The binder covered a patch of strand and loop on a copper-binding protein from Sphingomonadales. A tryptophan, a proline, methionines and a phenylalanine gave this surface a hydrophobic middle, bordered by a glutamate and a short run of glycine and serines.

Target sequence: MNSLFKSSIPLAATLFVLSACNDSQTAPEADATATNSAIDGMDETQAAPAIVKAKSTGTITAIDTTAGTVTLDHAAIPEVEWPAMTMGFAADPALLDDVQVGDKVAFDVEITGSSGKVTAITKQ

The starting design, a 93-residue minibinder, laid its β-sheet across the patch: SLEYEAEKDGLRMRLMYDPNTGWMPFMFSKDGKSVGNSFPVNGETARLIMEEMRELFENGLTAKELRRVLRKYFPKNVDIFRKFVARFERLLQ

Here is the predicted structure of the unmutated complex.
Amino acid sequence: MNSLFKSSIPLAATLFVLSACNDSQTAPEADATATNSAIDGMDETQAAPAIVKAKSTGTITAIDTTAGTVTLDHAAIPEVEWPAMTMGFAADPALLDDVQVGDKVAFDVEITGSSGKVTAITKQ
Amino acid sequence: SLEYEAEKDGLRMRLMYDPNTGWMPFMFSKDGKSVGNSFPVNGETARLIMEEMRELFENGLTAKELRRVLRKYFPKNVDIFRKFVARFERLLQ
């Protein structure tokens, strides 16, 4: 048990194994309808990673209004098991109007997989 | 965006890359402790790092190997990654 299988190959390939033994079947869908509904019932509702909402604090080390990003030396974000580190986040430039490099801030962030978007930022 | 996450012998590795920001965090955890460091890099280099680190991790990543990869791709950041590698080495103990 365990996350050793996080990158484990989807069982979909095993499903196609069934086609290997009797390829003359005109109905590859073989009522194995399980394929089109059961197999993906757990995955098809979730094509994208879940959005995790979190709050953290940090010091602004860079602002790029052209790219719409802010770089933060931030405290750990335990909701996604991110340690403290310096990282860039997406941010609408309007959120950055009242902050500058060197400011200590509290911020709200939405994290999706490898990407984070700052949704609120408050100078401290 | 690029993501790789795997666990072996209680050590968890997460590598991520967001092309919109250009940052690639390296994150490790074991026994309830975590260490991480992030580096700016372009997408092609991020892909090369991801593949090299995946292979090393699957074969039992060591602190020496982590340092070798960081020196290869971030040769001007020695002070930064030296401290990160030391924290990683303590995590393995």

All structures and outcomes here are computed predictions, plausible but not checked by measurement. Each candidate was made by mutating the template, the best binder so far, and was compared with it.

## Candidate 1: R87K

R87K, in the third helix, left computed binding about the same and was not kept. The pose shifted, but neither arginine nor lysine made steady contact with the target.

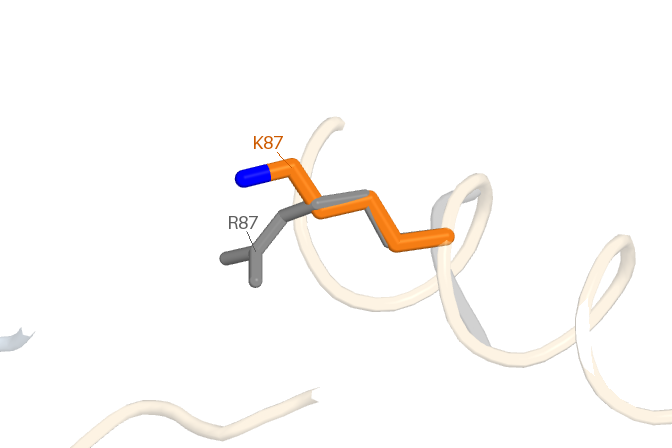
R87K, with the old side chain gray and the new one orange; target residues, blue in close-ups, are too distant to appear here. The close-ups each come from a single predicted structure, whose polar contacts are dashed; the text counts only contacts that most of the models share.

## Candidate 2: R12E and N20R

With R12E in the second strand and N20R in the following loop, the design ranked lower and was dropped. Binder R12 had formed a salt bridge with target E81, while binder N20 only grazed target T69. The candidate had no reliable pose. Placing an acid opposite E81 is a plausible cause, though the mutations were not separated.

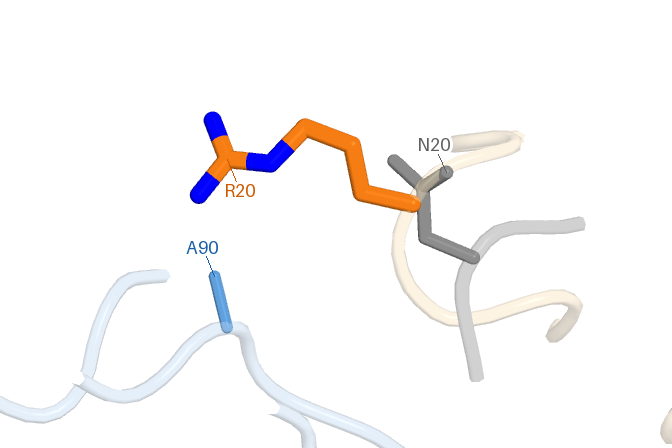
N20R, shown with target A90.

## Candidate 3: E5Y, R12Y and S38P

The strand mutations E5Y, R12Y and S38P made a much poorer predicted binder, which could not be placed with confidence. Binder E5 had lacked a steady partner, and S38 had brushed target M85 and T86. Tyrosine cannot reproduce the salt bridge from binder R12 to target E81, and proline removes a backbone NH from the fourth strand. Either could have contributed.

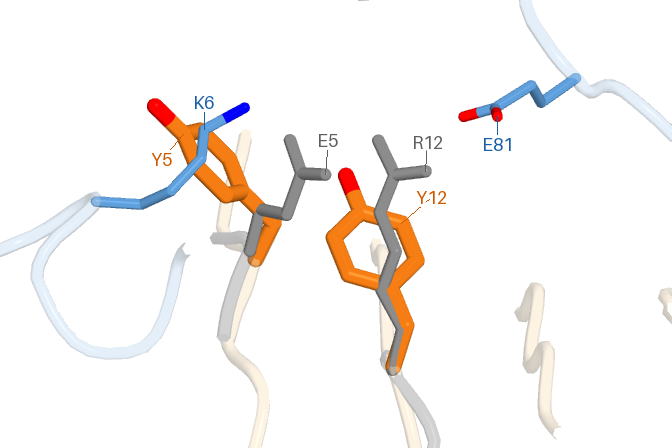
E5Y and R12Y, shown with target K6 and E81.

## Candidate 4: S1F and V35Y

Computed binding went down with S1F at the N-terminus and V35Y in the fourth strand. The serine had lightly touched target S114, and the valine target P83. Aromatic rings may have been too bulky at these margins, but there was no dependable pose to confirm it.

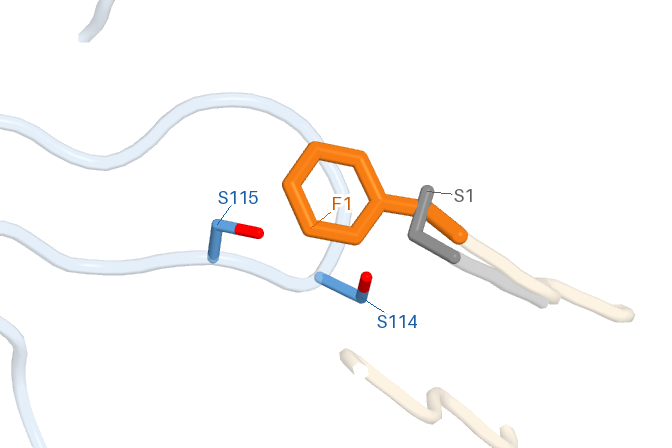
S1F, shown with target S114 and S115.

## Candidate 5: E3D and V35M

Pairing E3D in the first strand with V35M in the fourth made little difference to the ranking, so the template stayed. Binder E3 had rested against target G113, whereas the aspartate met S114. Methionine, like valine, only skimmed target P83. In the shifted pose, binder R14 lost its hydrogen bond to the target V80 backbone and binder W23 left target M87, at no evident net cost.

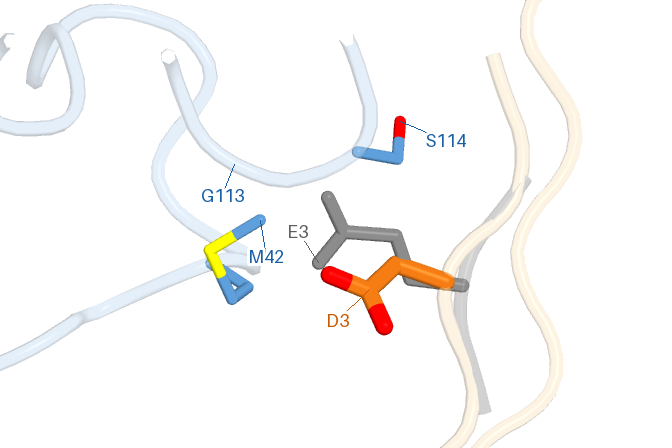
E3D, shown with target M42, G113 and S114.

## Candidate 6: M16N

M16N, in the second strand, made the design less likely to bind, by the model. The methionine had packed against target W82 and S114, and with asparagine no convincing pose emerged. As the only mutation, it suggests that a short polar amide is a poor substitute for a flexible nonpolar chain beside the tryptophan ring.

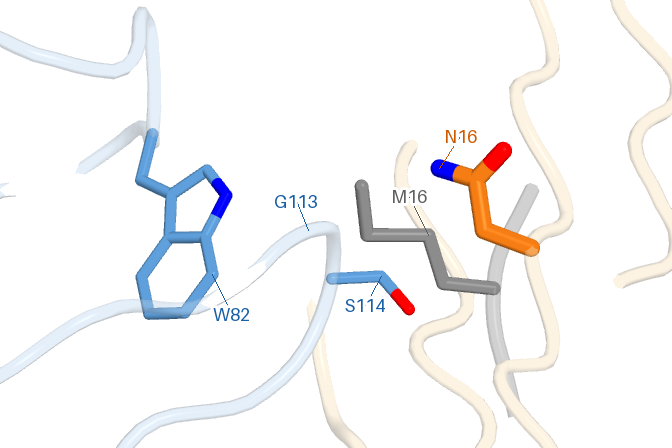
M16N, shown with target W82, G113 and S114.

## Candidate 7: E5V and S38A

E5V in the first strand and S38A in the fourth gave a better predicted binder, which became the template. Where the serine had grazed target M85 and T86, alanine packed against M87. Valine lightly touched target A13 and T14, where glutamate had had no steady partner, and binder W23 left target T86 as the pose shifted. A methyl group suits a neighbouring methionine and valine favors strands, so either mutation may have helped.

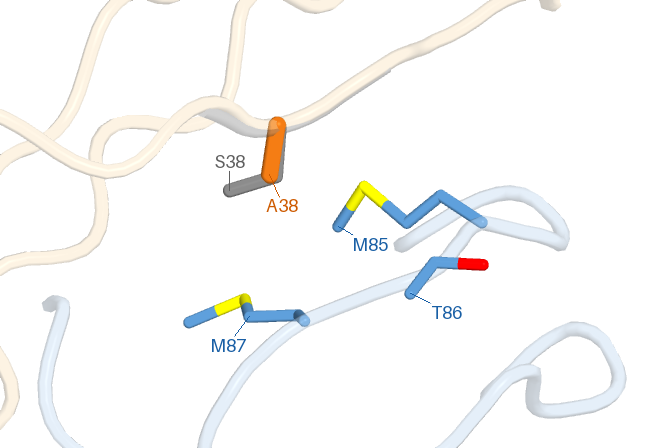
S38A, shown with target M85, T86 and M87.

## Candidate 8: N37S, E44R and E51R

N37S in the fourth strand, with E44R and E51R in the first helix, ranked higher, and all were carried forward. Binder position 37 still just brushed target M85, and binder position 44 remained without steady contact. The new R51, unlike the glutamate, lay against target M42.

The shifted pose also brought binder L2, Y4 and M50 onto target E44, G41 and M42, respectively. Trading acids for arginines may have made the helix a better neighbour for this acidic target loop, although no mutation was isolated.

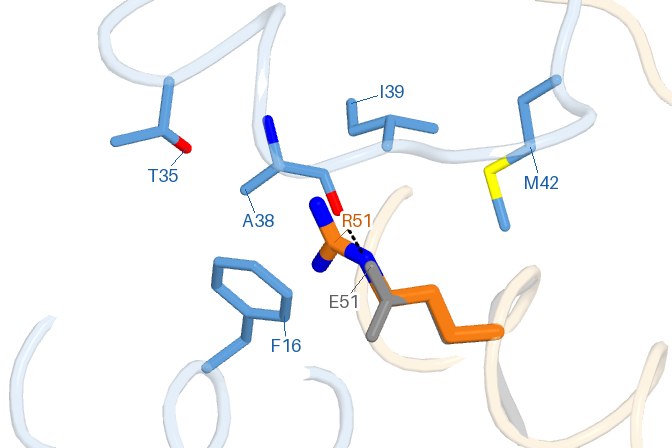
E51R, shown with target F16, T35, A38, I39 and M42.

## Candidate 9: T21L and W23Q

The design carrying T21L in a loop and W23Q in the third strand was predicted to bind more tightly and became the template. Threonine had packed against target G88 and F89, while leucine reached T69 and F89. Tryptophan had covered target T71, M87 and G88, while glutamine stayed against G88 and hydrogen-bonded to its backbone.

Leucine suits an aromatic neighbour, and glycine leaves its backbone accessible to an amide, so both are plausible contributors. Elsewhere, binder L2 gained contact with target M42 as binder R51 lost it, and binder P25 left target M85.

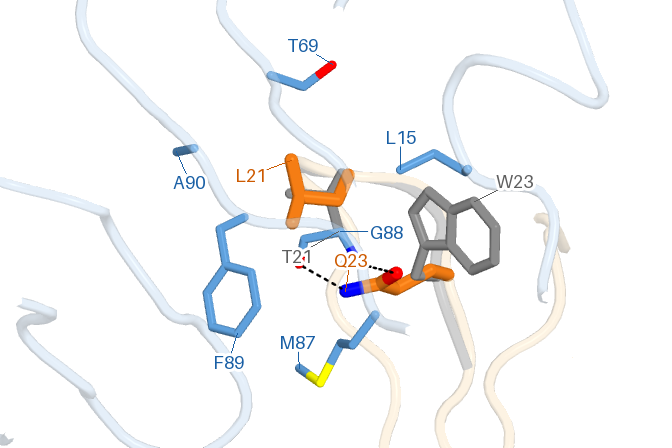
T21L and W23Q, shown with target T69, M87, G88 and F89.

## Candidate 10: I80N

The ranking held about level with I80N in the third helix, which was not adopted. Neither side chain steadily touched the target. The shifted pose lost the hydrogen bond from binder S1 to target T45, and target E44 lost both its packing with binder L2 and its salt bridge with binder R47. Those contacts therefore seemed dispensable.

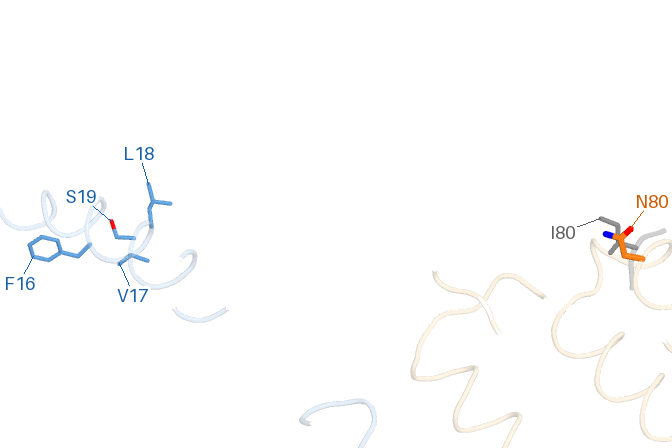
I80N, shown with target F16, V17, L18 and S19.

## Candidate 11: M50F

M50F, in the first helix, was about as likely to bind as the template, by the model, and was set aside. Both side chains packed against target M42, suggesting that either hydrophobic shape would serve. A new hydrogen bond from binder S1 to target S114 brought no clear gain.

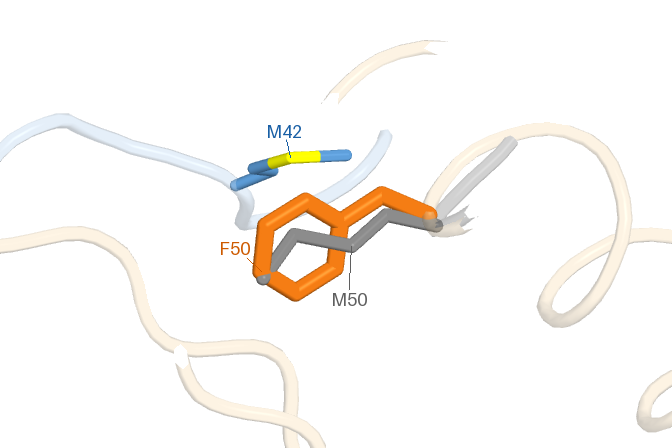
M50F, shown with target M42.

## Candidate 12: A38P and R47M

Computed binding fell sharply with A38P in the fourth strand and R47M in the first helix. The binder took a different pose, with proline against target T86, where alanine had by then been lightly touching M85, T86 and M87. Methionine could not maintain the salt bridge to target E44. Since candidate 10 had lost that bridge harmlessly, strand distortion by proline is the likelier, though unproven, explanation.

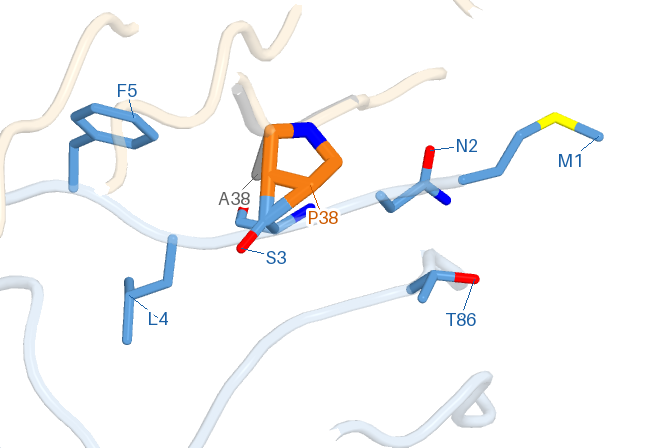
A38P, shown with target M1 through F5 and T86.

## Candidate 13: M16N and V35S

Combining M16N in the second strand with V35S in the fourth produced a poorer predicted binder. Asparagine retained contact with target S114 but lost W82, while serine grazed target P83 as valine had. The same peripheral contacts disappeared as in candidate 10. Together with candidate 6, this points to lost packing on the tryptophan.

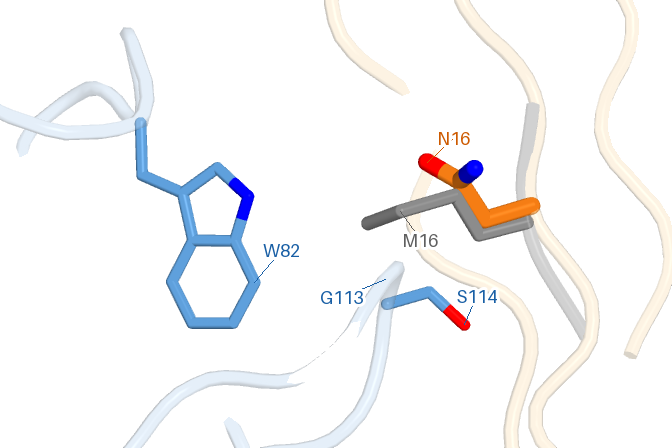
M16N, shown with target W82, G113 and S114.

## Candidate 14: L21F, M27N and R51A

L21F in the loop, M27N in the third strand and R51A in the first helix together ranked far lower, with no trustworthy pose. Binder L21 had contacted target T69 and F89, binder M27 had covered target W82, P83 and M85, and binder R51 had no steady partner. A polar residue in the hydrophobic middle could explain the decline, as could crowding by the new ring.

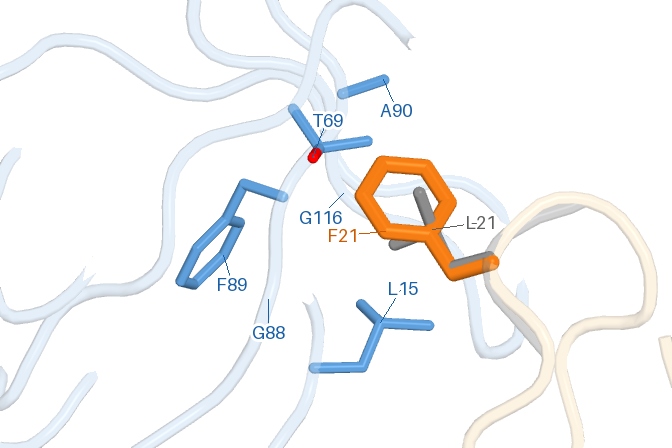
L21F, shown with target T69, G88, F89 and A90.

## Candidate 15: A6K and N77M

Predicted binding was essentially unchanged by A6K in the first strand and N77M in a loop, and neither was kept. Lysine formed a salt bridge with target D40, where alanine had no steady contact, and binder position 77 stayed unengaged. Binder S1 and L2 lost contact with target T45 and M42, respectively. The bridge may have been offset, or simply worth little.

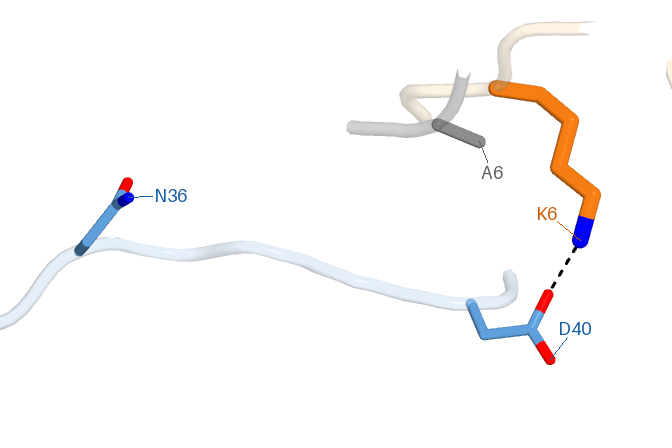
A6K, shown with target N36 and D40.

## Candidate 16: L21T, Q23R and R54E

With L21T in the loop, Q23R in the third strand and R54E in the first helix, the design was predicted to bind far more weakly. No reliable pose remained. The mutations replaced the leucine lying on target T69 and F89 and the glutamine bonded to target G88, and put an acid where arginine had grazed target D40. Lost packing, lost hydrogen bonding and charge repulsion could each have played a part.

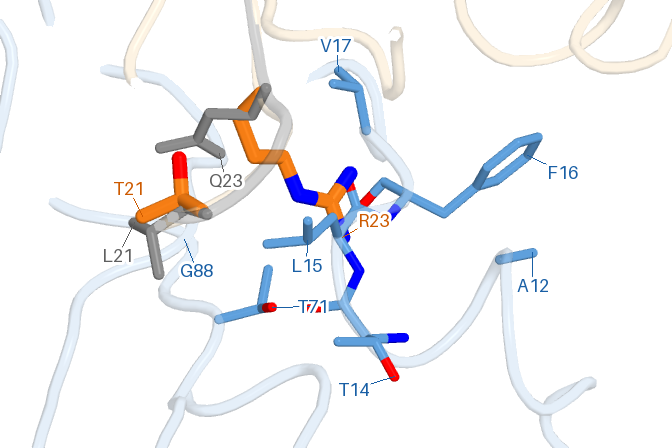
L21T and Q23R, shown with target residues including L15, T71 and G88.

## Candidate 17: P25L

Computed binding went up with P25L in the third strand, and it joined the template. Proline had packed only against target M87, whereas leucine spanned W82, M85 and M87. It probably filled this hydrophobic surface better, and it also restored a backbone NH to the strand.

As the pose adjusted, binder M16, D18 and R54 gained packing with target G113, S114 and D40, respectively, while binder S1 lost its hydrogen bond to target T45.

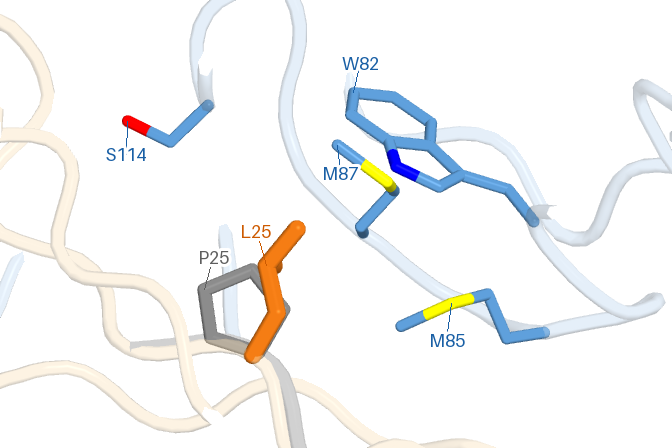
P25L, shown with target W82, M85, M87 and S114.

## Candidate 18: Y4V and Q23G

Y4V in the first strand and Q23G in the third made binding much less likely, by the model, and left the pose uncertain. Tyrosine had lain against target G41, which valine might not reach. Glycine lacks the side chain that had bonded to target G88, and it tends to loosen strands. Their separate effects remained unknown.

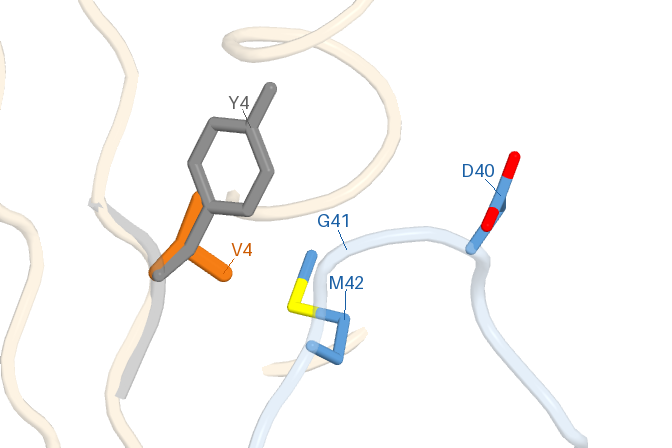
Y4V, shown with target D40, G41 and M42.

## What the target wants

Candidate 17 was the best design and ranked far higher than the start. It carried E5V, T21L, W23Q, P25L, N37S, S38A, E44R and E51R.

Final sequence: SLEYVAEKDGLRMRLMYDPNLGQMLFMFSKDGKSVGSAFPVNGRTARLIMREMRELFENGLTAKELRRVLRKYFPKNVDIFRKFVARFERLLQ

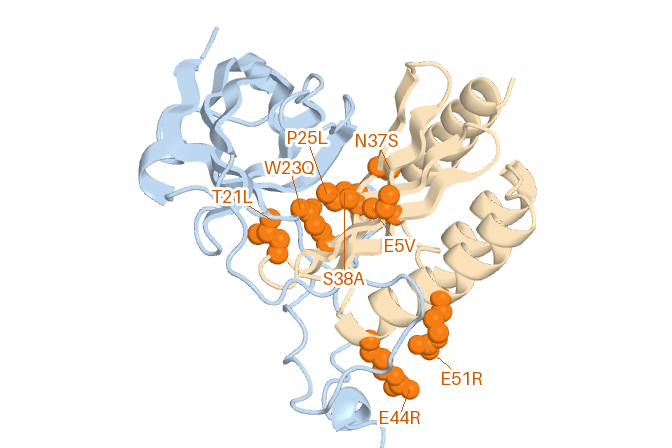
The final complex, with the target pale blue, the binder pale orange and side chains that differ from the start as orange spheres.

The predictions favored a sheet presenting nonpolar side chains to target W82, P83, M85 and M87. Binder M16 and L25 had the clearest support, from single mutations, while the evidence for M27 and the small A38 came from combinations. Combined mutations also favored binder L21 against target F89, binder Q23 bonded to the target G88 backbone, and a positive binder R12 opposite target E81.

Binder R14 hydrogen-bonded to target V80, and binder Y17 and D18 to the target's S114–S115 stretch, though none was mutated. Binder E3, Y4, R47, M50 and R54 met the target's acidic D40–E44 loop through backbone pairing, packing and complementary charge, but individual salt bridges there seemed to matter little.

The predictions argued against asparagine at binder position 16 and, less directly, at 27. Combinations also cautioned against proline at binder position 38, acids at 12 or 54, and glycine or arginine at 23.